# Shaping a minibinder for an AsnC/Lrp ligand binding domain

Our target is the transcription regulator AsnC/Lrp ligand binding domain-containing protein from Rhizobium meliloti.

Target sequence: MQAAHLVARFESGKTCDQIAPRVKAIPFVTRIDSLAGEIDLLVSVDADSIDSVEDVRRQVASVPGIATVTTALVLRRHL

Starting binder: MTEEEEFKSIFDKLVKFAAKKLGISEEEAESSVKEIFDEVIEAIENGEEEKDIALYDPNNKLLAILIVYLFFDDEFVIIPKA

Folding the sequences together gives this model.
Amino acid sequence: MQAAHLVARFESGKTCDQIAPRVKAIPFVTRIDSLAGEIDLLVSVDADSIDSVEDVRRQVASVPGIATVTTALVLRRHL
Amino acid sequence: MTEEEEFKSIFDKLVKFAAKKLGISEEEAESSVKEIFDEVIEAIENGEEEKDIALYDPNNKLLAILIVYLFFDDEFVIIPKA
Repeated sequence: MQAAHLVARFESGKTCDQIAPRVKAIPFVTRIDSLAGEIDLLVSVDADSIDSVEDVRRQVASVPGIATVTTALVLRRHL
Repeated sequence: MTEEEEFKSIFDKLVKFAAKKLGISEEEAESSVKEIFDEVIEAIENGEEEKDIALYDPNNKLLAILIVYLFFDDEFVIIPKA
């Protein structure tokens, strides 16, 4: 299992209500947070591998209304 | 998981992530990651909130800048710098 967070920005004039349902349907997505500020959507992912995380990133990036998606790959959880 | 096993896990993740990001083999990425691995571990052990780390090829050509970042006060992540 590989945890990651996908950091997404919307295209101008797009809203979370328009976009989030399509992202929520993508396999391995476990949580979606709509944020105020520089980042529009934070997508939490628990995938099978780093390759699968990249597959999820590509699927999110393909959702109409998404401008950019950046992967933050989890290396270690601080307990 | 032992400390040695944890460091190997982090190392393997960095190699795979860099290889995927740069479109190079894991073997090629491994040589570059070896050069910066101690910096990554130091940032994690010191609890640094954000550390920019430059990744170079064997000829000292800059390949990428990666960010070790403390997410949610409990997760260390690696992010490619835009």

The structures and effects on binding that follow are all computed, so take them as plausible estimates rather than measurements.

## The binder's third strand and its neighbours

In round one, the binder gets G to R at position 47 and F to H at position 76. G47 sits in a loop with no lasting target contact, while F76, in the third strand, makes backbone hydrogen bonds with target L75 and R76. The pair is predicted to weaken binding greatly. No reliable bound structure emerges, so the starting design remains the reference, our best so far.

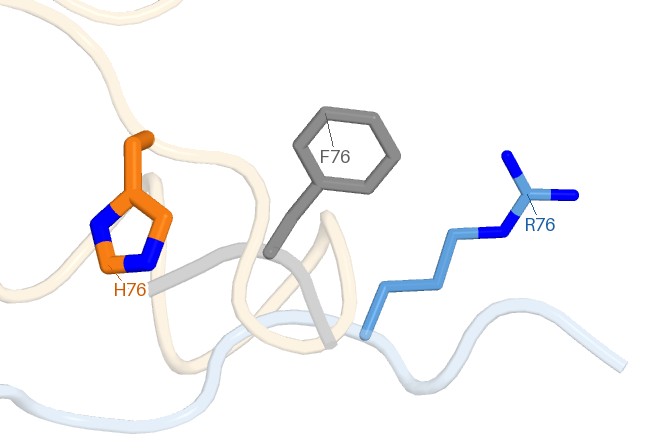
F to H at position 76, overlaid on the reference pose near target R76, with the old side chain gray, the new one orange and target residues blue. Only one of the repeated predictions is pictured each time, with dashes for its possible hydrogen bonds; the text goes by what most predictions agree on, which may be fewer bonds.

Round two combines F to H at position 76 with K to R at position 8, a first-helix site with no steady partner. Computed binding drops sharply. Again the binder cannot be placed reliably. Suspicion falls on the shared histidine, though neither round tests it alone.

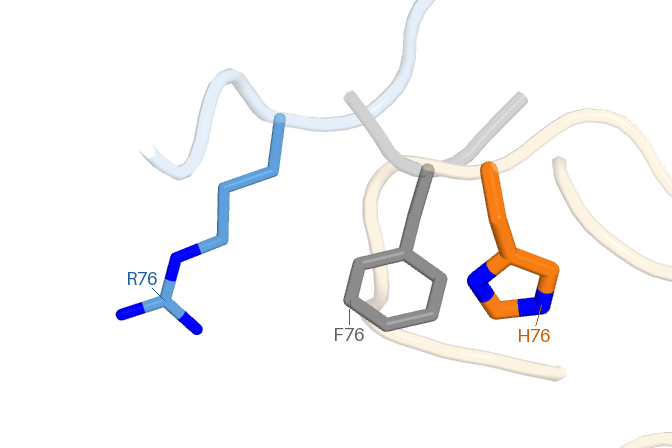
F to H at position 76, beside target R76.

Round three pairs F to H at position 76 with I to V at position 78. Binder I78 hydrogen-bonds to the backbone of target L73 and rests against L73 and L75. The calculation strongly disfavors this variant, and leaves no trustworthy contacts to tell us why.

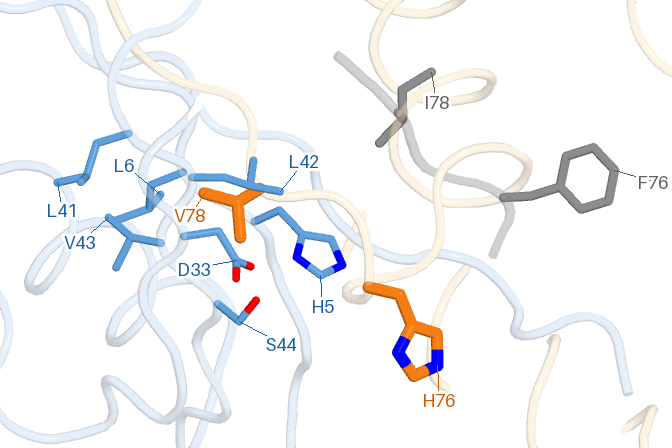
I to V at position 78 and F to H at position 76, overlaid on the reference pose, with target residues including H5, L42 and V43.

Round four brings F to N at position 17, F to Y at position 71 and I to L at position 78. F17, in the first helix, lies against target T71 and L73; F71, in the second strand, meets target H5 and A72; I78 touches target L73 and L75. Together they are predicted to impair binding severely. The pose is uncertain, but a small polar asparagine may be a poor cover for the target's leucine.

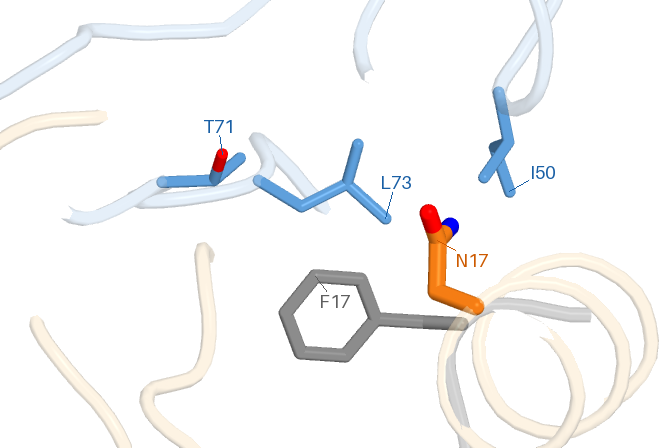
F to N at position 17, overlaid on the reference pose near target I50, T71 and L73.

Next come D to A at position 74 and E to I at position 75. Binder D74 pairs its backbone with target H78, and binder E75 makes a hydrogen bond to target H5 and a salt bridge with target R77. Computed binding falls steeply, with no dependable pose. Isoleucine can make neither of the glutamate's polar interactions, which may contribute.

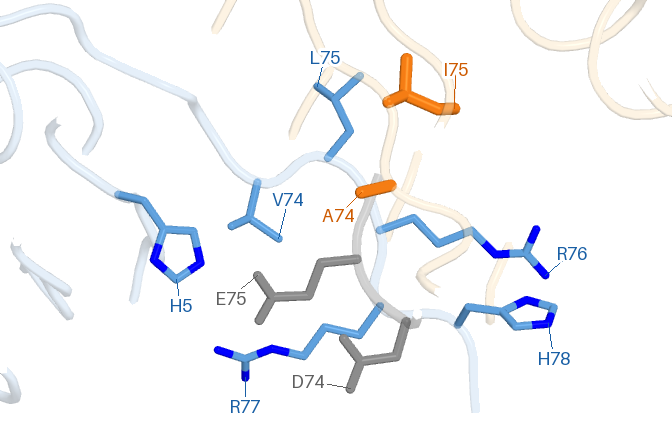
E to I at position 75 and D to A at position 74, overlaid on the reference pose near target H5, R77 and H78.

Round six tries G to R at position 47, F to W at position 71 and P to E at position 80. G47 has no partner, F71 touches target H5 and A72, and P80 touches target T70. This set is predicted to strengthen binding, and it becomes the reference. Binder R47 hydrogen-bonds to target H78, despite the like charge of target R76 nearby. Binder W71 takes over target L42 from binder F72, and E80 makes no steady contact. The new hydrogen bond or the larger ring could explain the gain.

Notice that the third strand also appears to slide by one residue. Binder E75 now pairs with target L75 and R76, and binder V77 with target L73.

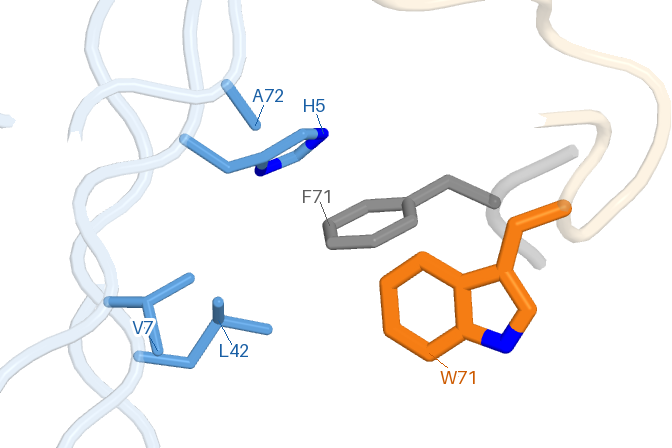
F to W at position 71, among target H5, V7, L42 and A72.

## The first helix and the paired strands

Round seven changes the first helix: I to V at position 10 and F to L at position 17. Here I10 touches target L75, and F17 spans target I50, T71 and L73. Computed binding goes down. V10 keeps its partner, but L17 reaches only target L73, and binder K20 loses target E54. Leucine probably covers this patch less fully than the ring does.

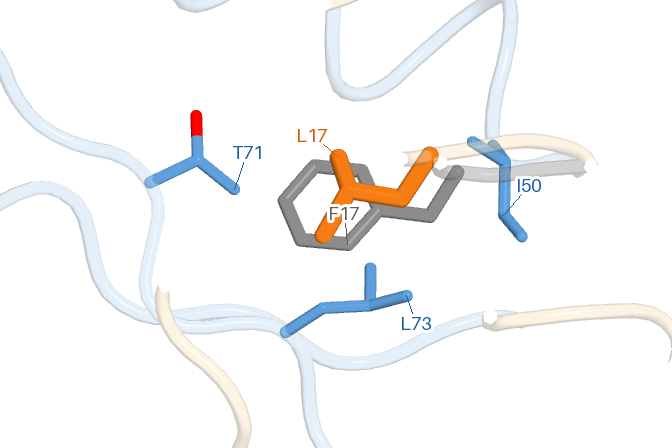
F to L at position 17, facing target I50, T71 and L73.

In round eight we have D to P at position 73, F to H at position 76 and V to L at position 77. The binder's loop residue D73 touches target H78, F76 now lies on target A72 and V74, and V77 pairs with target L73 while touching L75. The combination is heavily disfavored by the calculation. Without a credible pose, we can only guess that proline constrains the turn into the strand.

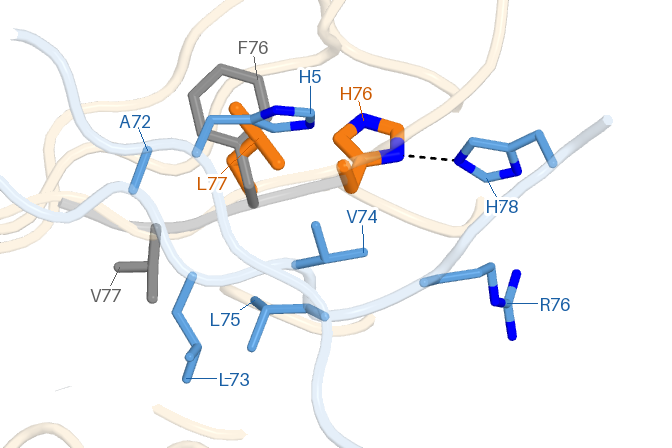
F to H at position 76 and V to L at position 77, along target A72 through R76.

Round nine makes K to M at position 16, F to T at position 17 and I to L at position 78. K16 touches target I50, F17 covers its usual patch, and I78 now meets target T70 and A72. These replacements are predicted to weaken binding greatly. No clear complex forms in the model, and the loss of the F17 ring is again a plausible cause.

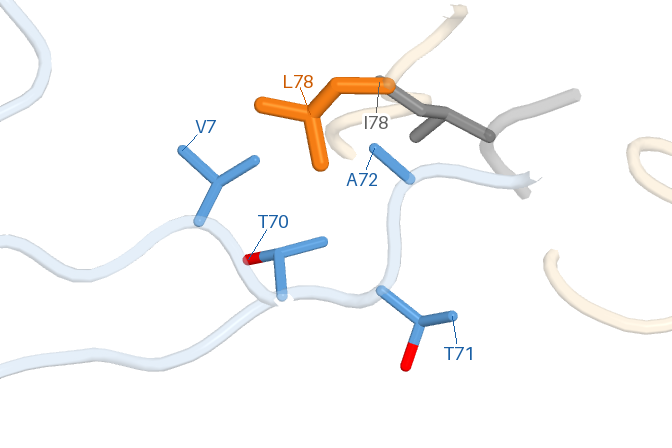
I to L at position 78, near target V7, T70, T71 and A72.

Now take D to P at position 73, E to K at position 75 and F to V at position 76. D73 touches target H78, and F76 touches target A72 and V74. Besides its backbone pairing, E75 has a salt bridge with target R76 and a hydrogen bond to target H78. Computed binding plunges. The pose is unresolved, though putting lysine beside the target's arginines may turn attraction into repulsion.

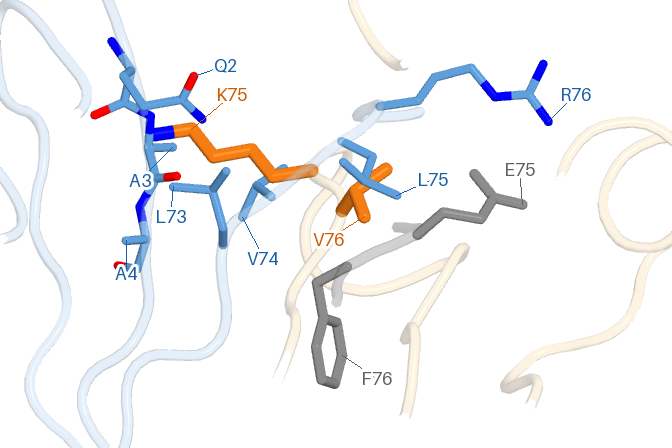
E to K at position 75 and F to V at position 76, overlaid on the reference pose near target Q2 and L73 through R76.

Round eleven introduces K to R at position 16, D to E at position 73 and D to Y at position 74. The old residues touch target I50, H78 and R77, respectively. The variant is predicted to impair binding. Binder E73 pairs with the backbone of target H78 and touches L79, while binder Y74 lies on target V74 and R77. But R16 only grazes target I50, binder K13 loses it, and binder K20 nears the like-charged target R58. Perhaps the costs along the helix outweigh the new contacts.

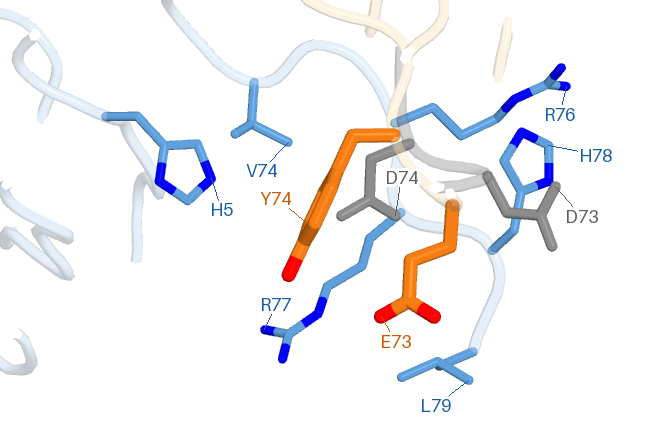
D to Y at position 74 and D to E at position 73, near target V74, R77, H78 and L79.

Round twelve tests E to M at position 6, K to A at position 20 and V to I at position 77. In the first helix, E6 forms a salt bridge with target R76, and K20 forms one with target D51 while touching E54. V77 meets target L73 and L75. The calculation strongly disfavors the result. Binder I77 keeps the valine's contacts, but M6 merely leans on target R76, A20 hardly reaches target D51, and binder K13 loses target L75. The missing salt bridges are the likeliest explanation.

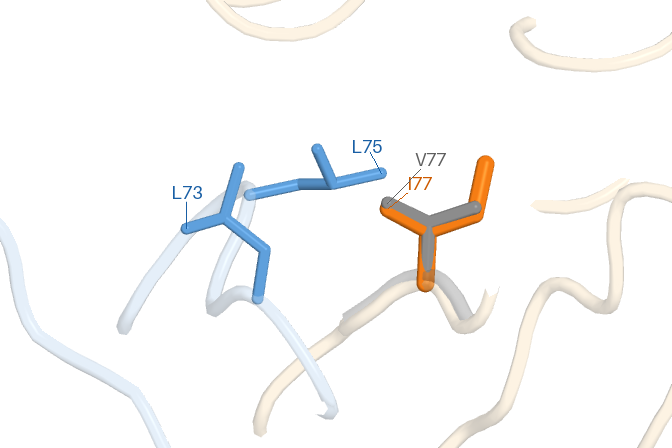
V to I at position 77, beside target L73 and L75.

## The turn and strand near target H78

Round thirteen combines E to S at position 42, a second-helix site without a steady partner, and D to G at position 74, where the aspartate touches target R77. Computed binding decreases. S42 stays out of contact, G74 pairs with the backbone of target H78, and binder F72 regains target L42. These contacts do not explain the decline.

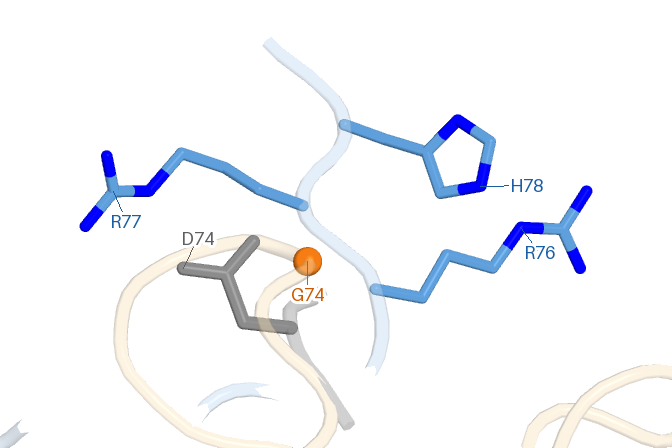
D to G at position 74, near target R76, R77 and H78.

Round fourteen repeats D to G at position 74, adding Y to R at position 56 and I to V at position 78. Y56, in the first strand, has no regular target contact; D74 touches target R77, and I78 touches target T70 and A72. The calculation favors this set, so all three replacements enter the reference. R56 remains unengaged, G74 brushes target R76 through H78, V78 keeps the isoleucine's partners, and binder F72 gains target L79. Glycine may ease the turn, but it also appears in the previous, disfavored variant, so the cause stays open.

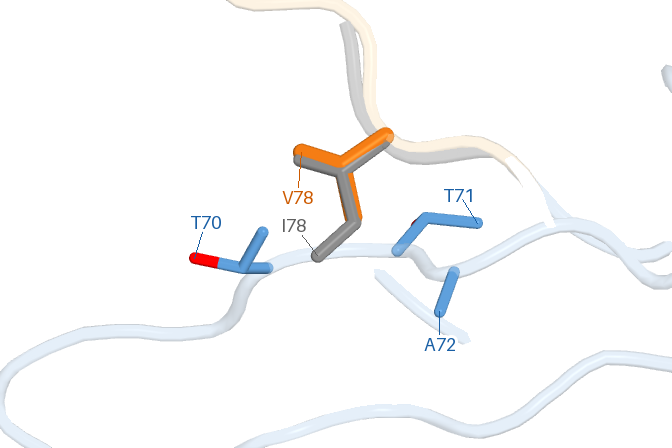
I to V at position 78, beside target T70, T71 and A72.

Round fifteen makes F to L at position 72, D to N at position 73 and E to W at position 75. F72 and D73 touch target L79, D73 also pairs with target H78, and E75 holds target L75, R76 and H78. The changes are predicted to impair binding drastically. We get no convincing pose, but once more an acid facing the target's arginines has gone, which probably matters.

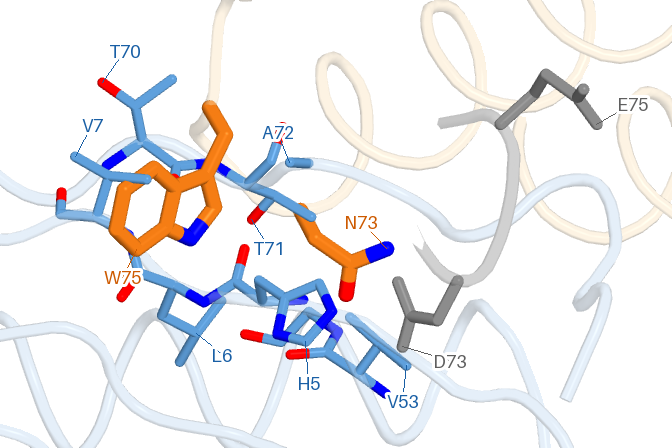
E to W at position 75 and D to N at position 73, overlaid on the reference pose, with target residues including H5, V7 and A72.

In round sixteen, the replacements are F to L at position 17 and V to E at position 77. F17 covers target I50, T71 and L73, while V77 pairs with target L73 and touches L75. Computed binding goes far down, and the binder's placement becomes uncertain. A charge against those leucines would likely be costly, on top of losing the ring.

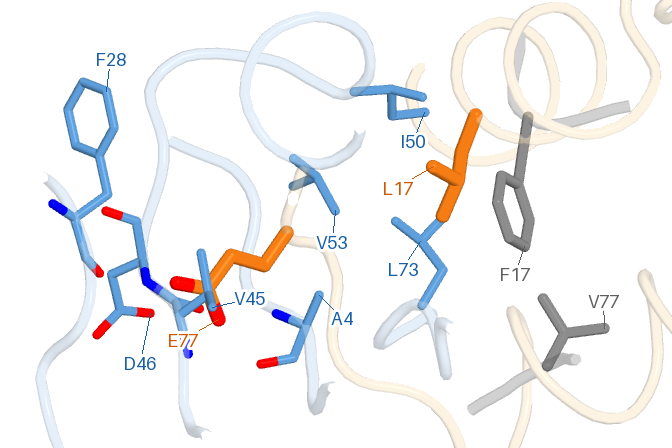
F to L at position 17 and V to E at position 77, overlaid on the reference pose, with target residues including I50, V53 and L73.

Round seventeen takes F to H at position 76 and E to I at position 80. In this reference F76 touches only target A72, and E80 has no steady partner. The pair is predicted to improve binding and is carried forward.

Binder H76 pairs its backbone with target L75 and R76, suggesting that the strand has slid back, and it both touches and hydrogen-bonds to target H78. Binder I44 gains target L75 and R76, and binder R47 bonds to target H78. I80 stays free, while binder K13 and F72 lose target L75 and L79, respectively. Histidine's polar ring may suit this spot, but its earlier appearances suggest that any benefit depends on the surrounding sequence.

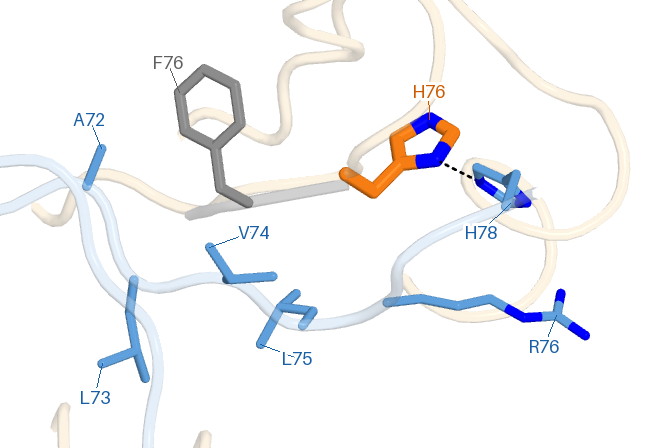
F to H at position 76, alongside target A72, L75, R76 and H78.

## The helices around target L73 and L75

Round eighteen brings F to W at position 17, I to M at position 44 and W to V at position 71. F17 lies on target I50, T71 and L73; I44, in the second helix, on target L75 and R76; and W71 on target H5, V7 and A72. This is strongly disfavored by the calculation. With no secure pose, we can only suppose that tryptophan crowds one site or valine underfills another.

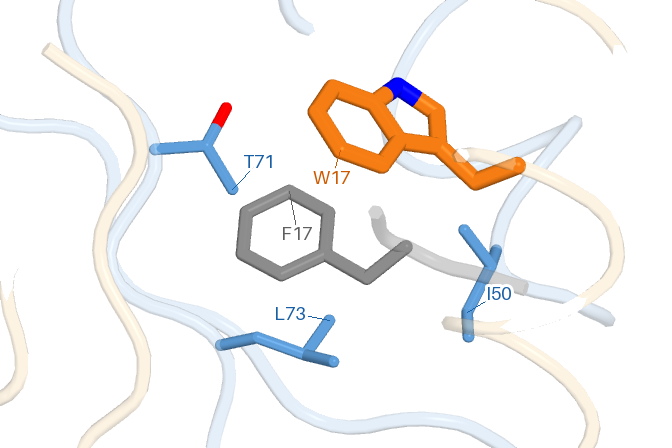
F to W at position 17, overlaid on the reference pose near target I50, T71 and L73.

Round nineteen tries K to N at position 13, V to F at position 40 and I to T at position 79. K13 touches target Q2, V40 grazes target L75, and I79 rests on target A72. They are predicted to weaken binding substantially. N13 hydrogen-bonds to target Q2, F40 presses on target L75, and T79 meets target T70 and A72. However, binder L14 loses target L75, binder F72 loses target H5, and binder W71 trades target A72 for L42. The bulky F40 may disturb packing that already fits.

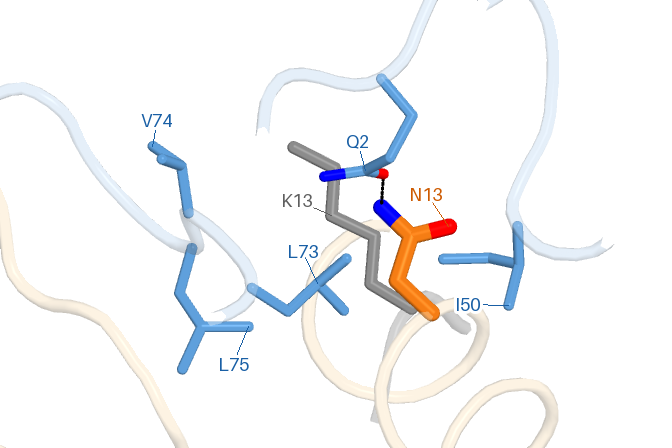
K to N at position 13, near target Q2, I50 and L75.

## What this target wants from a binder

The best design is the one from round seventeen. It carries R47, R56, W71, G74, H76, V78 and I80, its interface is modelled with confidence, and the calculation favors it greatly over the start.

Final binder: MTEEEEFKSIFDKLVKFAAKKLGISEEEAESSVKEIFDEVIEAIENREEEKDIALRDPNNKLLAILIVYLWFDGEHVVIIKA

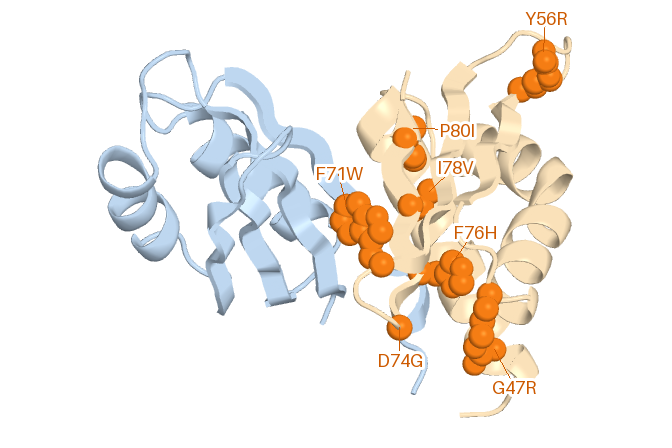
The final complex, with the target pale blue, the binder pale orange and the side chains that differ from the start as orange spheres.

The predictions favor a binder strand that pairs with the target's backbone, here through G74, H76 and V78 against target L73, L75, R76 and H78. Around it they favor well-fitted nonpolar side chains. Binder V77 and I79 meet target A72, and binder I10, L14 and I44 surround target L75. Binder F17 covers target I50, T71 and L73, while the aromatic W71 and F72 share target H5, V7 and L42.

At the edges, they favor complementary polar groups: acids at binder positions 6, 45 and 75 for target R76 and R77, lysine at position 20 for target D51, and binder R47 and H76 hydrogen-bonding to target H78.

The predictions argue against resizing binder F17, removing the salt bridges, placing a charge at position 77 or shrinking position 71 to valine. Each lesson comes from combined replacements, and the histidine at position 76 shows how differently one side chain can fare in different company.